The target was the C2 domain of rat phosphatidylinositol 3-kinase C2 domain-containing subunit gamma.

Target sequence: HSPDKSPQVQLLMTYEDTKLTILVKHLKNIHLPDGSAPSAHVEIYLLPHPSEVRRKKTKCVPKCTDPTYNEIVVYDDVSGLQGHVLMLIVKSKTVFVGAVNIQLCSVPLNEEKWYPLGNSII

Starting minibinder sequence: NGDDEDVVKEINKLLRAKYFQEAIKTGAKYFRERGEEKKAKKFEAAILYSLENPDEDDVEFKLN

Modelled complex:
């Protein structure tokens, strides 16, 4: 039996004084649909979405199944976590790699945690 | 069928209003209950397009 090979994303989230901070640390075991290593970046959305706020993105790490980003994404003026979903979408250029939707009210703040990536955003 | 058309109409209303959380819930629930993978993929593509183009007002999901 091989170890768990599921794709995952590691995050650390903090929330203080209406400021939500997300450290996007690592991806694990990600692959393109053909099984090869992607050149992946992470796109981040906070939902519900104010129409004026664009998605946030990490840098791209070329040809890597377990990339490290350690990038901080900040949302100001978040007046509470209930009712918010953080959506992360992993892509290699335009090719979908994986996604996760995280209910913010259920997040263990100030704690590094791995979240499984699904094969679709639905 | 009429249920499919009703859900598509509701999803498109939600996408045009940028209520992505509600659009995702509505479509995921509907298509998961019915095991409709091809329709679910078309729905996913519409969601992804809308997320990537927040300034676009003319978003339309179609089942065909």

Nothing was measured at the bench: the structures and the effects on binding are all a model's predictions.

The first candidate, I47V, was expected to bind less tightly than the starting design. Ile47, in the binder's third helix, had rested against the target's Ile121, and with valine there the model could not place the binder with confidence. Valine keeps the branched shape but is one carbon shorter, so it probably fell short of a snug hydrophobic contact. The starting sequence remained the working design.

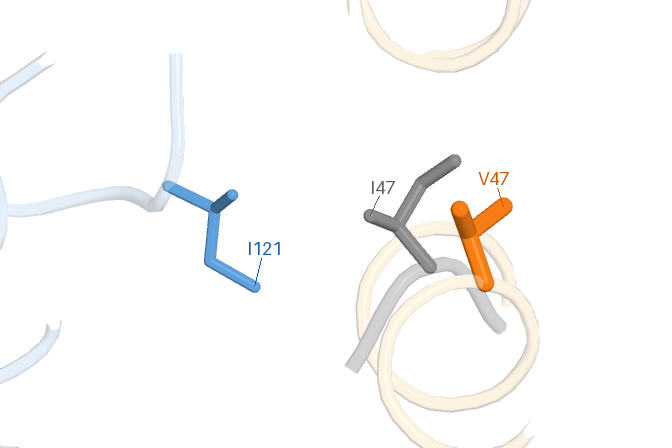
The I47V swap beside target Ile121, with the old side chain in gray, the new one in orange and the target in blue. Dashes in these pictures mark polar contacts in a single prediction; the text goes by what most predictions agree on, which may be fewer bonds.

Next came E52Y, and the predicted verdict was strongly detrimental. Glu52, further along the binder's third helix, had formed a salt bridge with target Lys91 and leaned on Arg55, although it also lay near the like charge of target Glu43. The tyrosine variant had no reliable bound arrangement. Giving up the salt bridge and bringing a bulky, neutral ring among charged side chains could both have contributed.

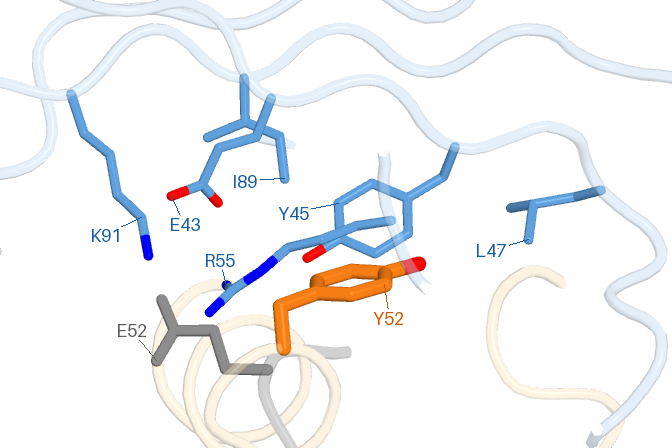
E52Y, overlaid on the earlier design's pose, with target Glu43, Tyr45, Arg55 and Lys91.

Relative to the working design, L51Y made for a much poorer predicted binder. Leu51 in the third helix had lain against the ring of target Tyr45, and after the swap the docking became uncertain. Tyrosine is longer and more rigid than leucine and ends in a hydroxyl, so my reading is that this spot suited a compact, wholly nonpolar side chain.

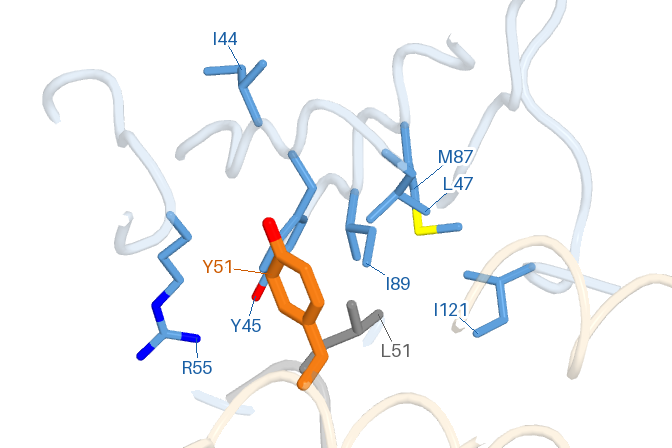
L51Y, overlaid on the earlier design's pose, with target Tyr45, Leu47, Met87 and Ile89.

The E44P variant looked like a worse binder than the working design in the model. Glu44, also in the third helix, had touched target Ser120 and Ile121 and hydrogen-bonded to the backbone of Ile121. No convincing complex emerged with proline. Its side chain cannot make that bond, and it tends to distort a helix, so it may have disturbed the neighboring contacts as well.

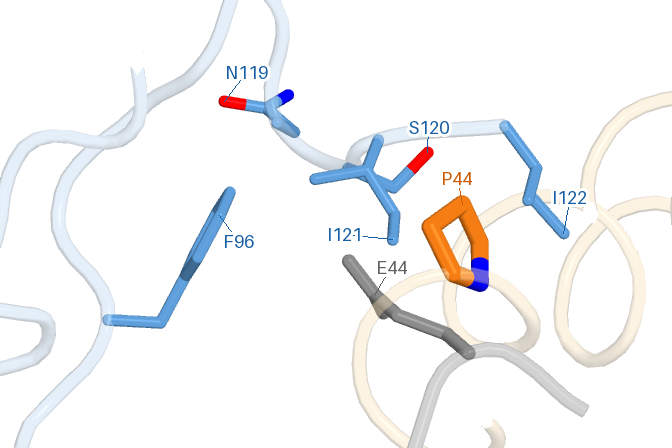
E44P, overlaid on the earlier design's pose, with target Phe96, Ser120 and Ile121.

The E52D variant was predicted to bind more tightly, and it became the working design. Where the binder's glutamate had paired with target Lys91 and merely touched Arg55, aspartate formed salt bridges with both, though target Glu43 was still close. The shorter side chain apparently held the same charge in a better place. Elsewhere, binder Gln21 picked up a contact with target Leu47, and binder Leu51 one with target Met87.

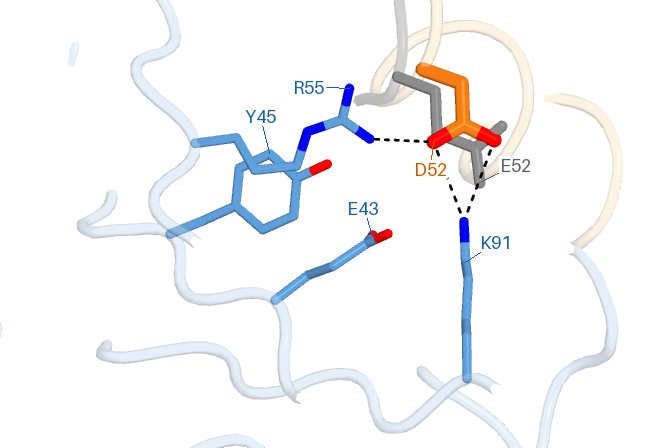
E52D among target Glu43, Tyr45, Arg55 and Lys91.

For E44K, the computed verdict was severely detrimental. Glu44 had tied the binder to the target loop at Ser120 and Ile121, whereas the lysine variant found no dependable seat. Lysine reverses the charge and carries it on a long, flexible chain, which was plausibly a poor fit for a close polar contact with that loop.

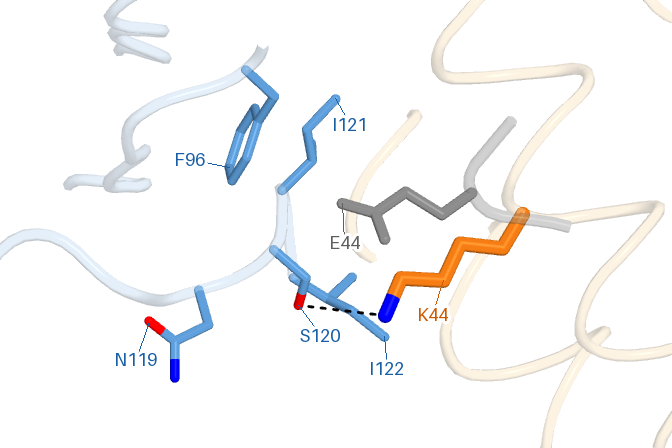
E44K near target Phe96 and the stretch from Asn119 to Ile122.

Compared with the working design, Q21R left the binder far poorer in prediction. Gln21, in the second helix, had sat against target Leu47 and Val85, two nonpolar strand residues. With arginine, the model was unsure where the binder belonged. A charged group is costly to shield from water, and those two side chains would have offered it no compensating partner.

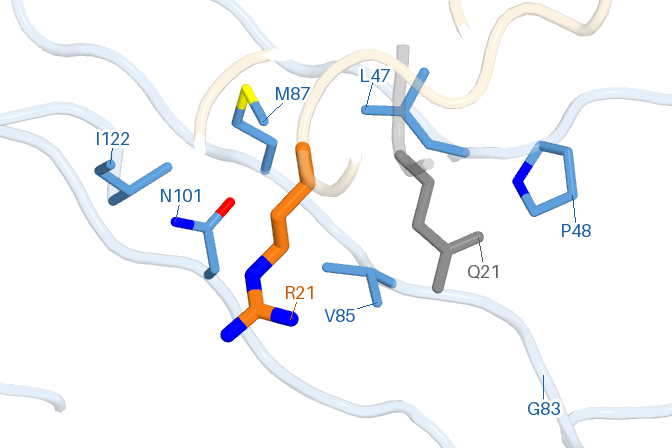
Q21R with target Leu47, Val85, Met87 and Asn101.

The candidate combining K18V and F43L looked like a worse binder in the model, and the pair was set aside. Lys18, in a binder loop, had only grazed target His49 and Pro50, while valine settled against Pro50. In the third helix, Leu43 met target Ile122 as Phe43 had. These contacts did not explain the decline, and the comparison could not separate the two swaps.

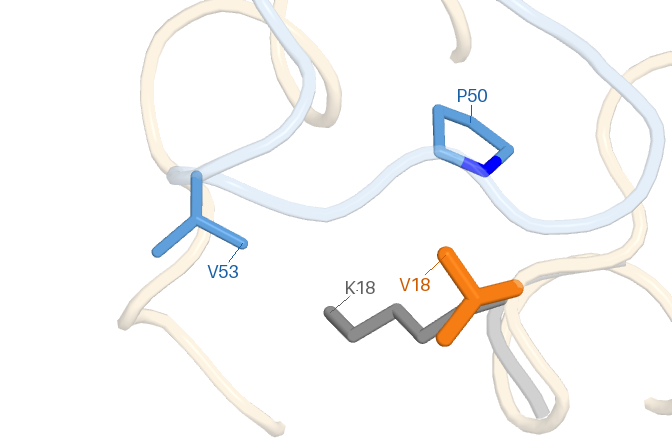
K18V beside target Pro50 and Val53.

The Q21L variant was expected to bind much less tightly than the working design. Leucine might have seemed a natural match for target Leu47 and Val85, which the binder's glutamine had touched, yet it gave no trustworthy complex. Hydrophobicity alone was evidently not enough here, and the branched shape may have fitted the surface poorly.

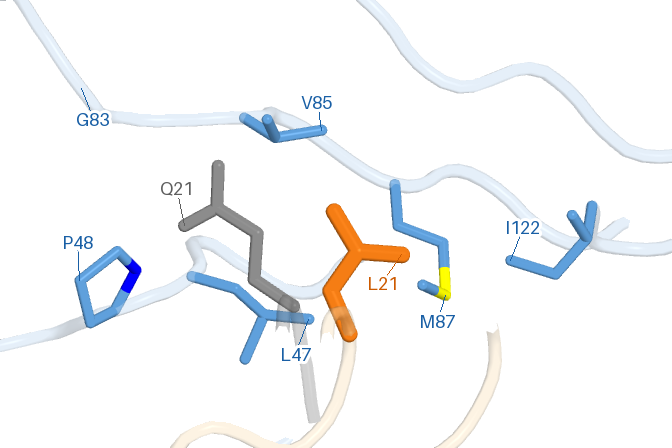
Q21L with target Leu47, Pro48, Val85 and Met87.

Q21F and F43L were then tried together, and the predicted verdict was beneficial, so both entered the working design. Binder Phe21 kept the glutamine's contacts with target Leu47 and Val85 and extended to Asn101, while binder Leu43 stayed on target Ile122. In the second helix, Ile24 gained a contact with target Ile121 and Ala28 lost its contact with Ile122. A broad, flat ring may have covered the strands better than the other side chains tried at position 21, but this comparison could credit only the pair.

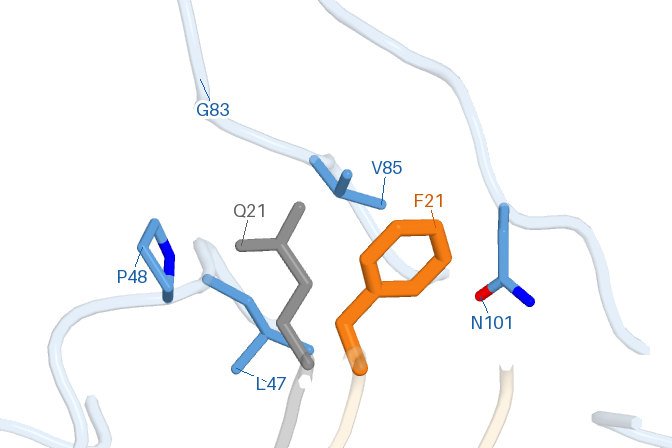
Q21F with target Leu47, Val85 and Asn101.

Relative to that working design, G27I with E44N made a far poorer predicted binder. Gly27 in the second helix had only brushed target Ile122, while binder Glu44 had lain along Ser120, Ile121 and Ile122, bonded to the target backbone. The variant could not be docked with any certainty. Isoleucine may have crowded a space that glycine left free, or asparagine may have been too short for the hydrogen bond; neither swap was tested alone.

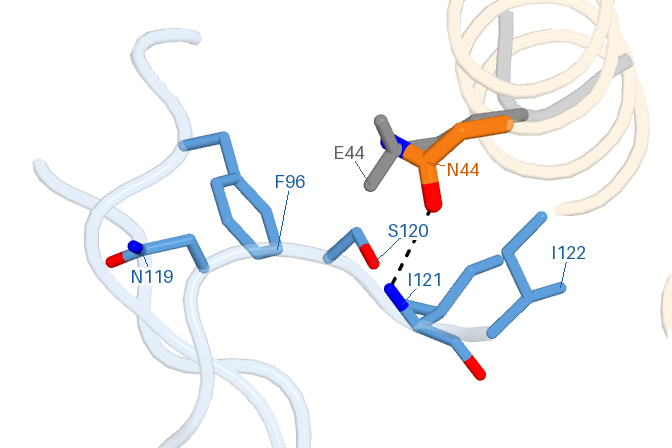
E44N near target Phe96, Ser120, Ile121 and Ile122.

The E44H variant looked like a better binder in the model and was carried forward. Histidine kept the hydrogen bond to the backbone of target Ile121, added one to Ser120 and lay against Phe96, although it no longer touched Ile122. Its ring can both hydrogen-bond and pack, which probably suited a site where polar loop groups adjoin an aromatic side chain. Binder Leu48 also gained contacts with target Ile89 and Phe96, and binder Phe20 with target Val53, while binder Arg32 gave up its hydrogen bond to Ser120.

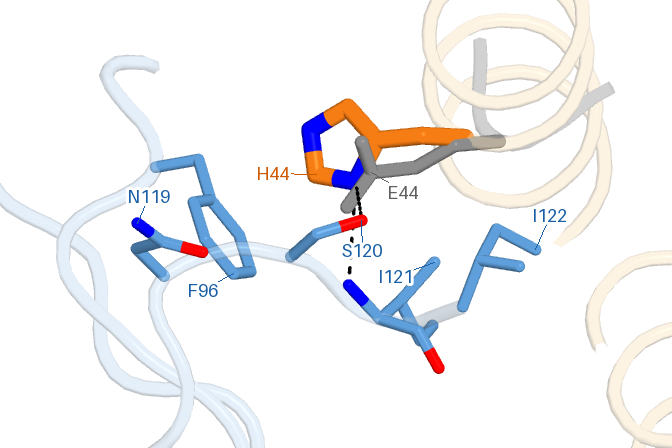
E44H near target Phe96, Ser120, Ile121 and Ile122.

The K18M variant was predicted to bind less tightly than the working design. By this stage the binder's Lys18 rested on target Val53, whereas methionine made no lasting contact with the target. Losing that contact was a plausible cause, and a charged tip may also have been more at home on a loop at the edge of the interface.

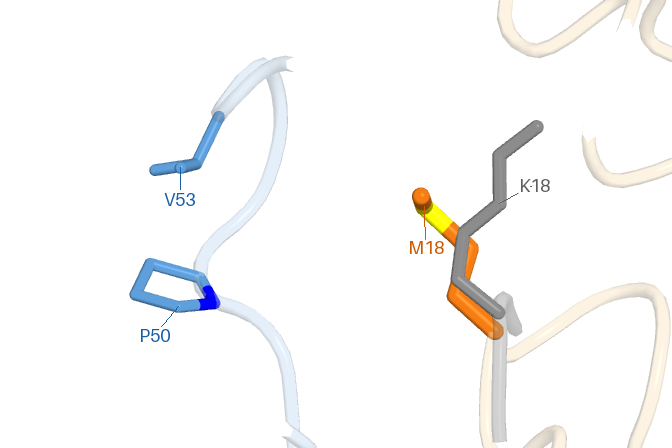
K18M beside target Pro50 and Val53.

For G27L with I47F, the computed verdict was heavily detrimental. Binder Gly27 had scarcely reached target Ile122, and binder Ile47 had sat on Ile121. With both enlarged, no well-defined complex was found. Too much bulk facing the same short target segment was a likely explanation, though either swap could have been responsible.

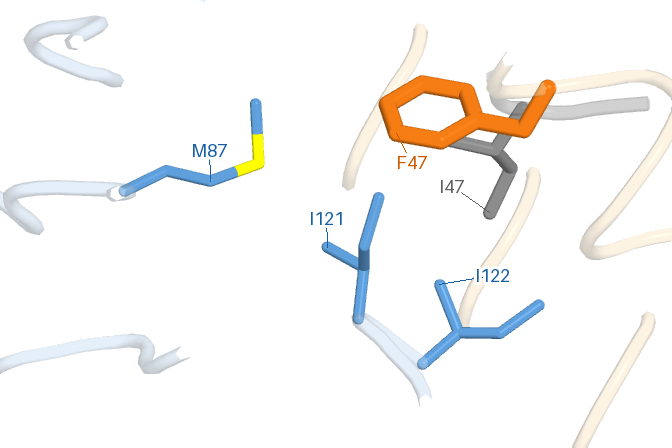
I47F with target Met87, Ile121 and Ile122.

Against the working design, D52L gave a much poorer predicted binder. The binder's Asp52 had bridged target Arg55 and Lys91, and with leucine the model lost confidence in the complex. Leucine is similar in shape but uncharged, so the salt bridges seemed to be worth far more than any relief from repulsion by target Glu43. That agreed with the tyrosine result.

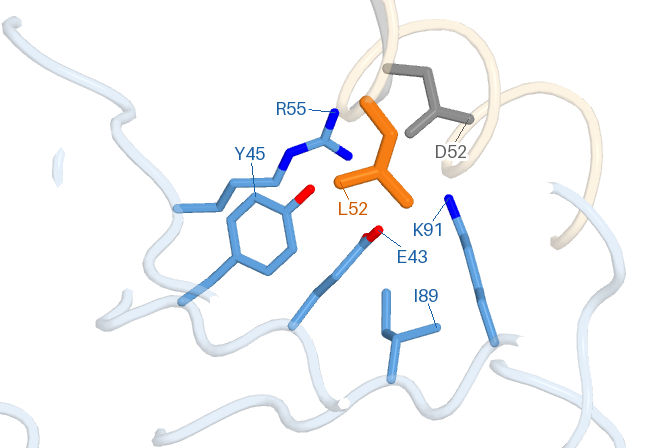
D52L, overlaid on the earlier design's pose, with target Glu43, Arg55 and Lys91.

The L43F variant, which restored the starting residue, looked like a far worse binder than the working design in the model. Either side chain touched target Ile122, but binder Phe21 now traded target Asn101 for Leu47, and binder His44 lost its hydrogen bond to Ser120. A new hydrogen bond from the backbone of binder Leu51 to target Tyr45 and a salt bridge from binder Asp55 to target Arg54 did not compensate. This candidate isolated the value of Leu43, at least in this background, and suggested that the larger ring shifted how the binder sat.

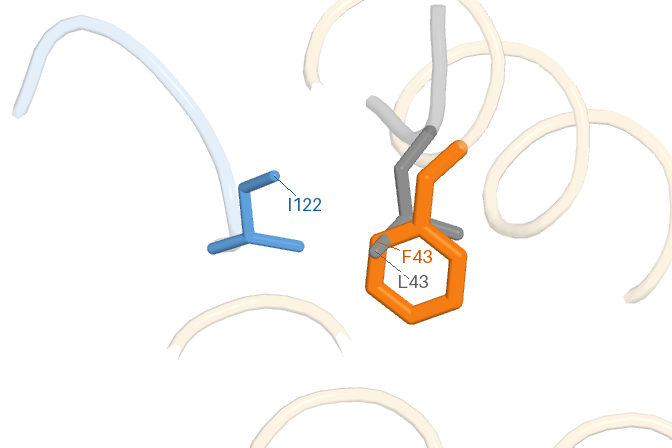
L43F beside target Ile122.

The I47L variant was expected to bind far less tightly than the working design. Leucine still met target Ile121, as the binder's isoleucine had, but Phe21 again exchanged target Asn101 for the target's Leu47. Such modest changes hardly explained so large a drop. Taken with the valine result, it suggested that both the length and the branching of isoleucine mattered.

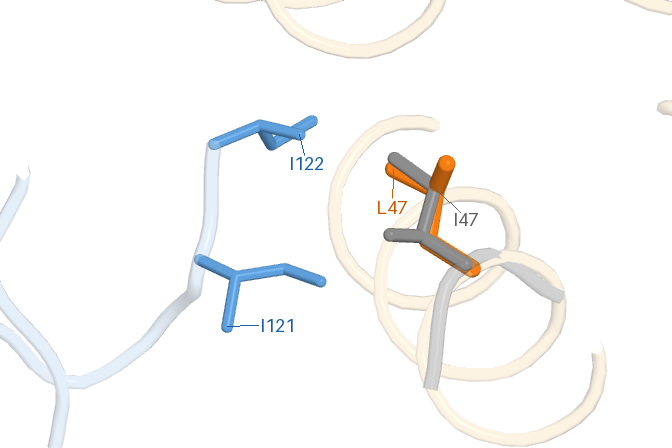
I47L beside target Ile121 and Ile122.

The best design of the series was therefore the one carrying Q21F, F43L, E44H and E52D. It ranked far above the start in predicted binding, and its interface was modelled with confidence.

Final sequence: NGDDEDVVKEINKLLRAKYFFEAIKTGAKYFRERGEEKKAKKLHAAILYSLDNPDEDDVEFKLN

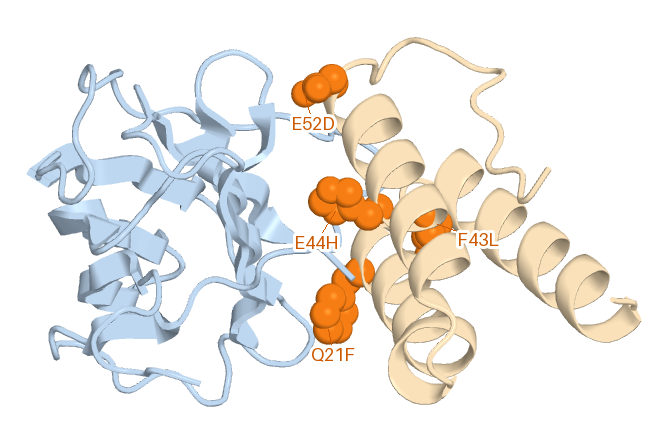
The whole final complex, with the target in pale blue, the binder in pale orange and the side chains that differ from the start as orange spheres.

The predictions favored a binder that fitted aliphatic side chains closely around the target's Ile121 and Ile122, with isoleucine at binder position 47 and leucine at 43, supported by Ile24 and a hydrogen bond from Arg32 to the target backbone. Beside these, they favored histidine at 44, which could bond to the target loop while resting on Phe96. Across the target's strands, binder Leu48 covered Ile89 and Phe96, binder Leu51 covered Tyr45 and Met87, and binder Phe21, tested only alongside Leu43, reached Val85 and Asn101. Position 52 called for an acid, preferably aspartate, facing target Arg55 and Lys91. At the edge, binder Lys18, Tyr19 and Phe20 lay against the target loop bearing Pro50 and Val53.

The predictions disfavored removing the charge at binder position 52, putting lysine or proline at 44, and using arginine or leucine at 21 or methionine at 18. They also went against phenylalanine at 43, tyrosine at 51 and even close relatives of isoleucine at 47. On this surface, they rewarded the shape and placement of a side chain more than added bulk or hydrophobicity.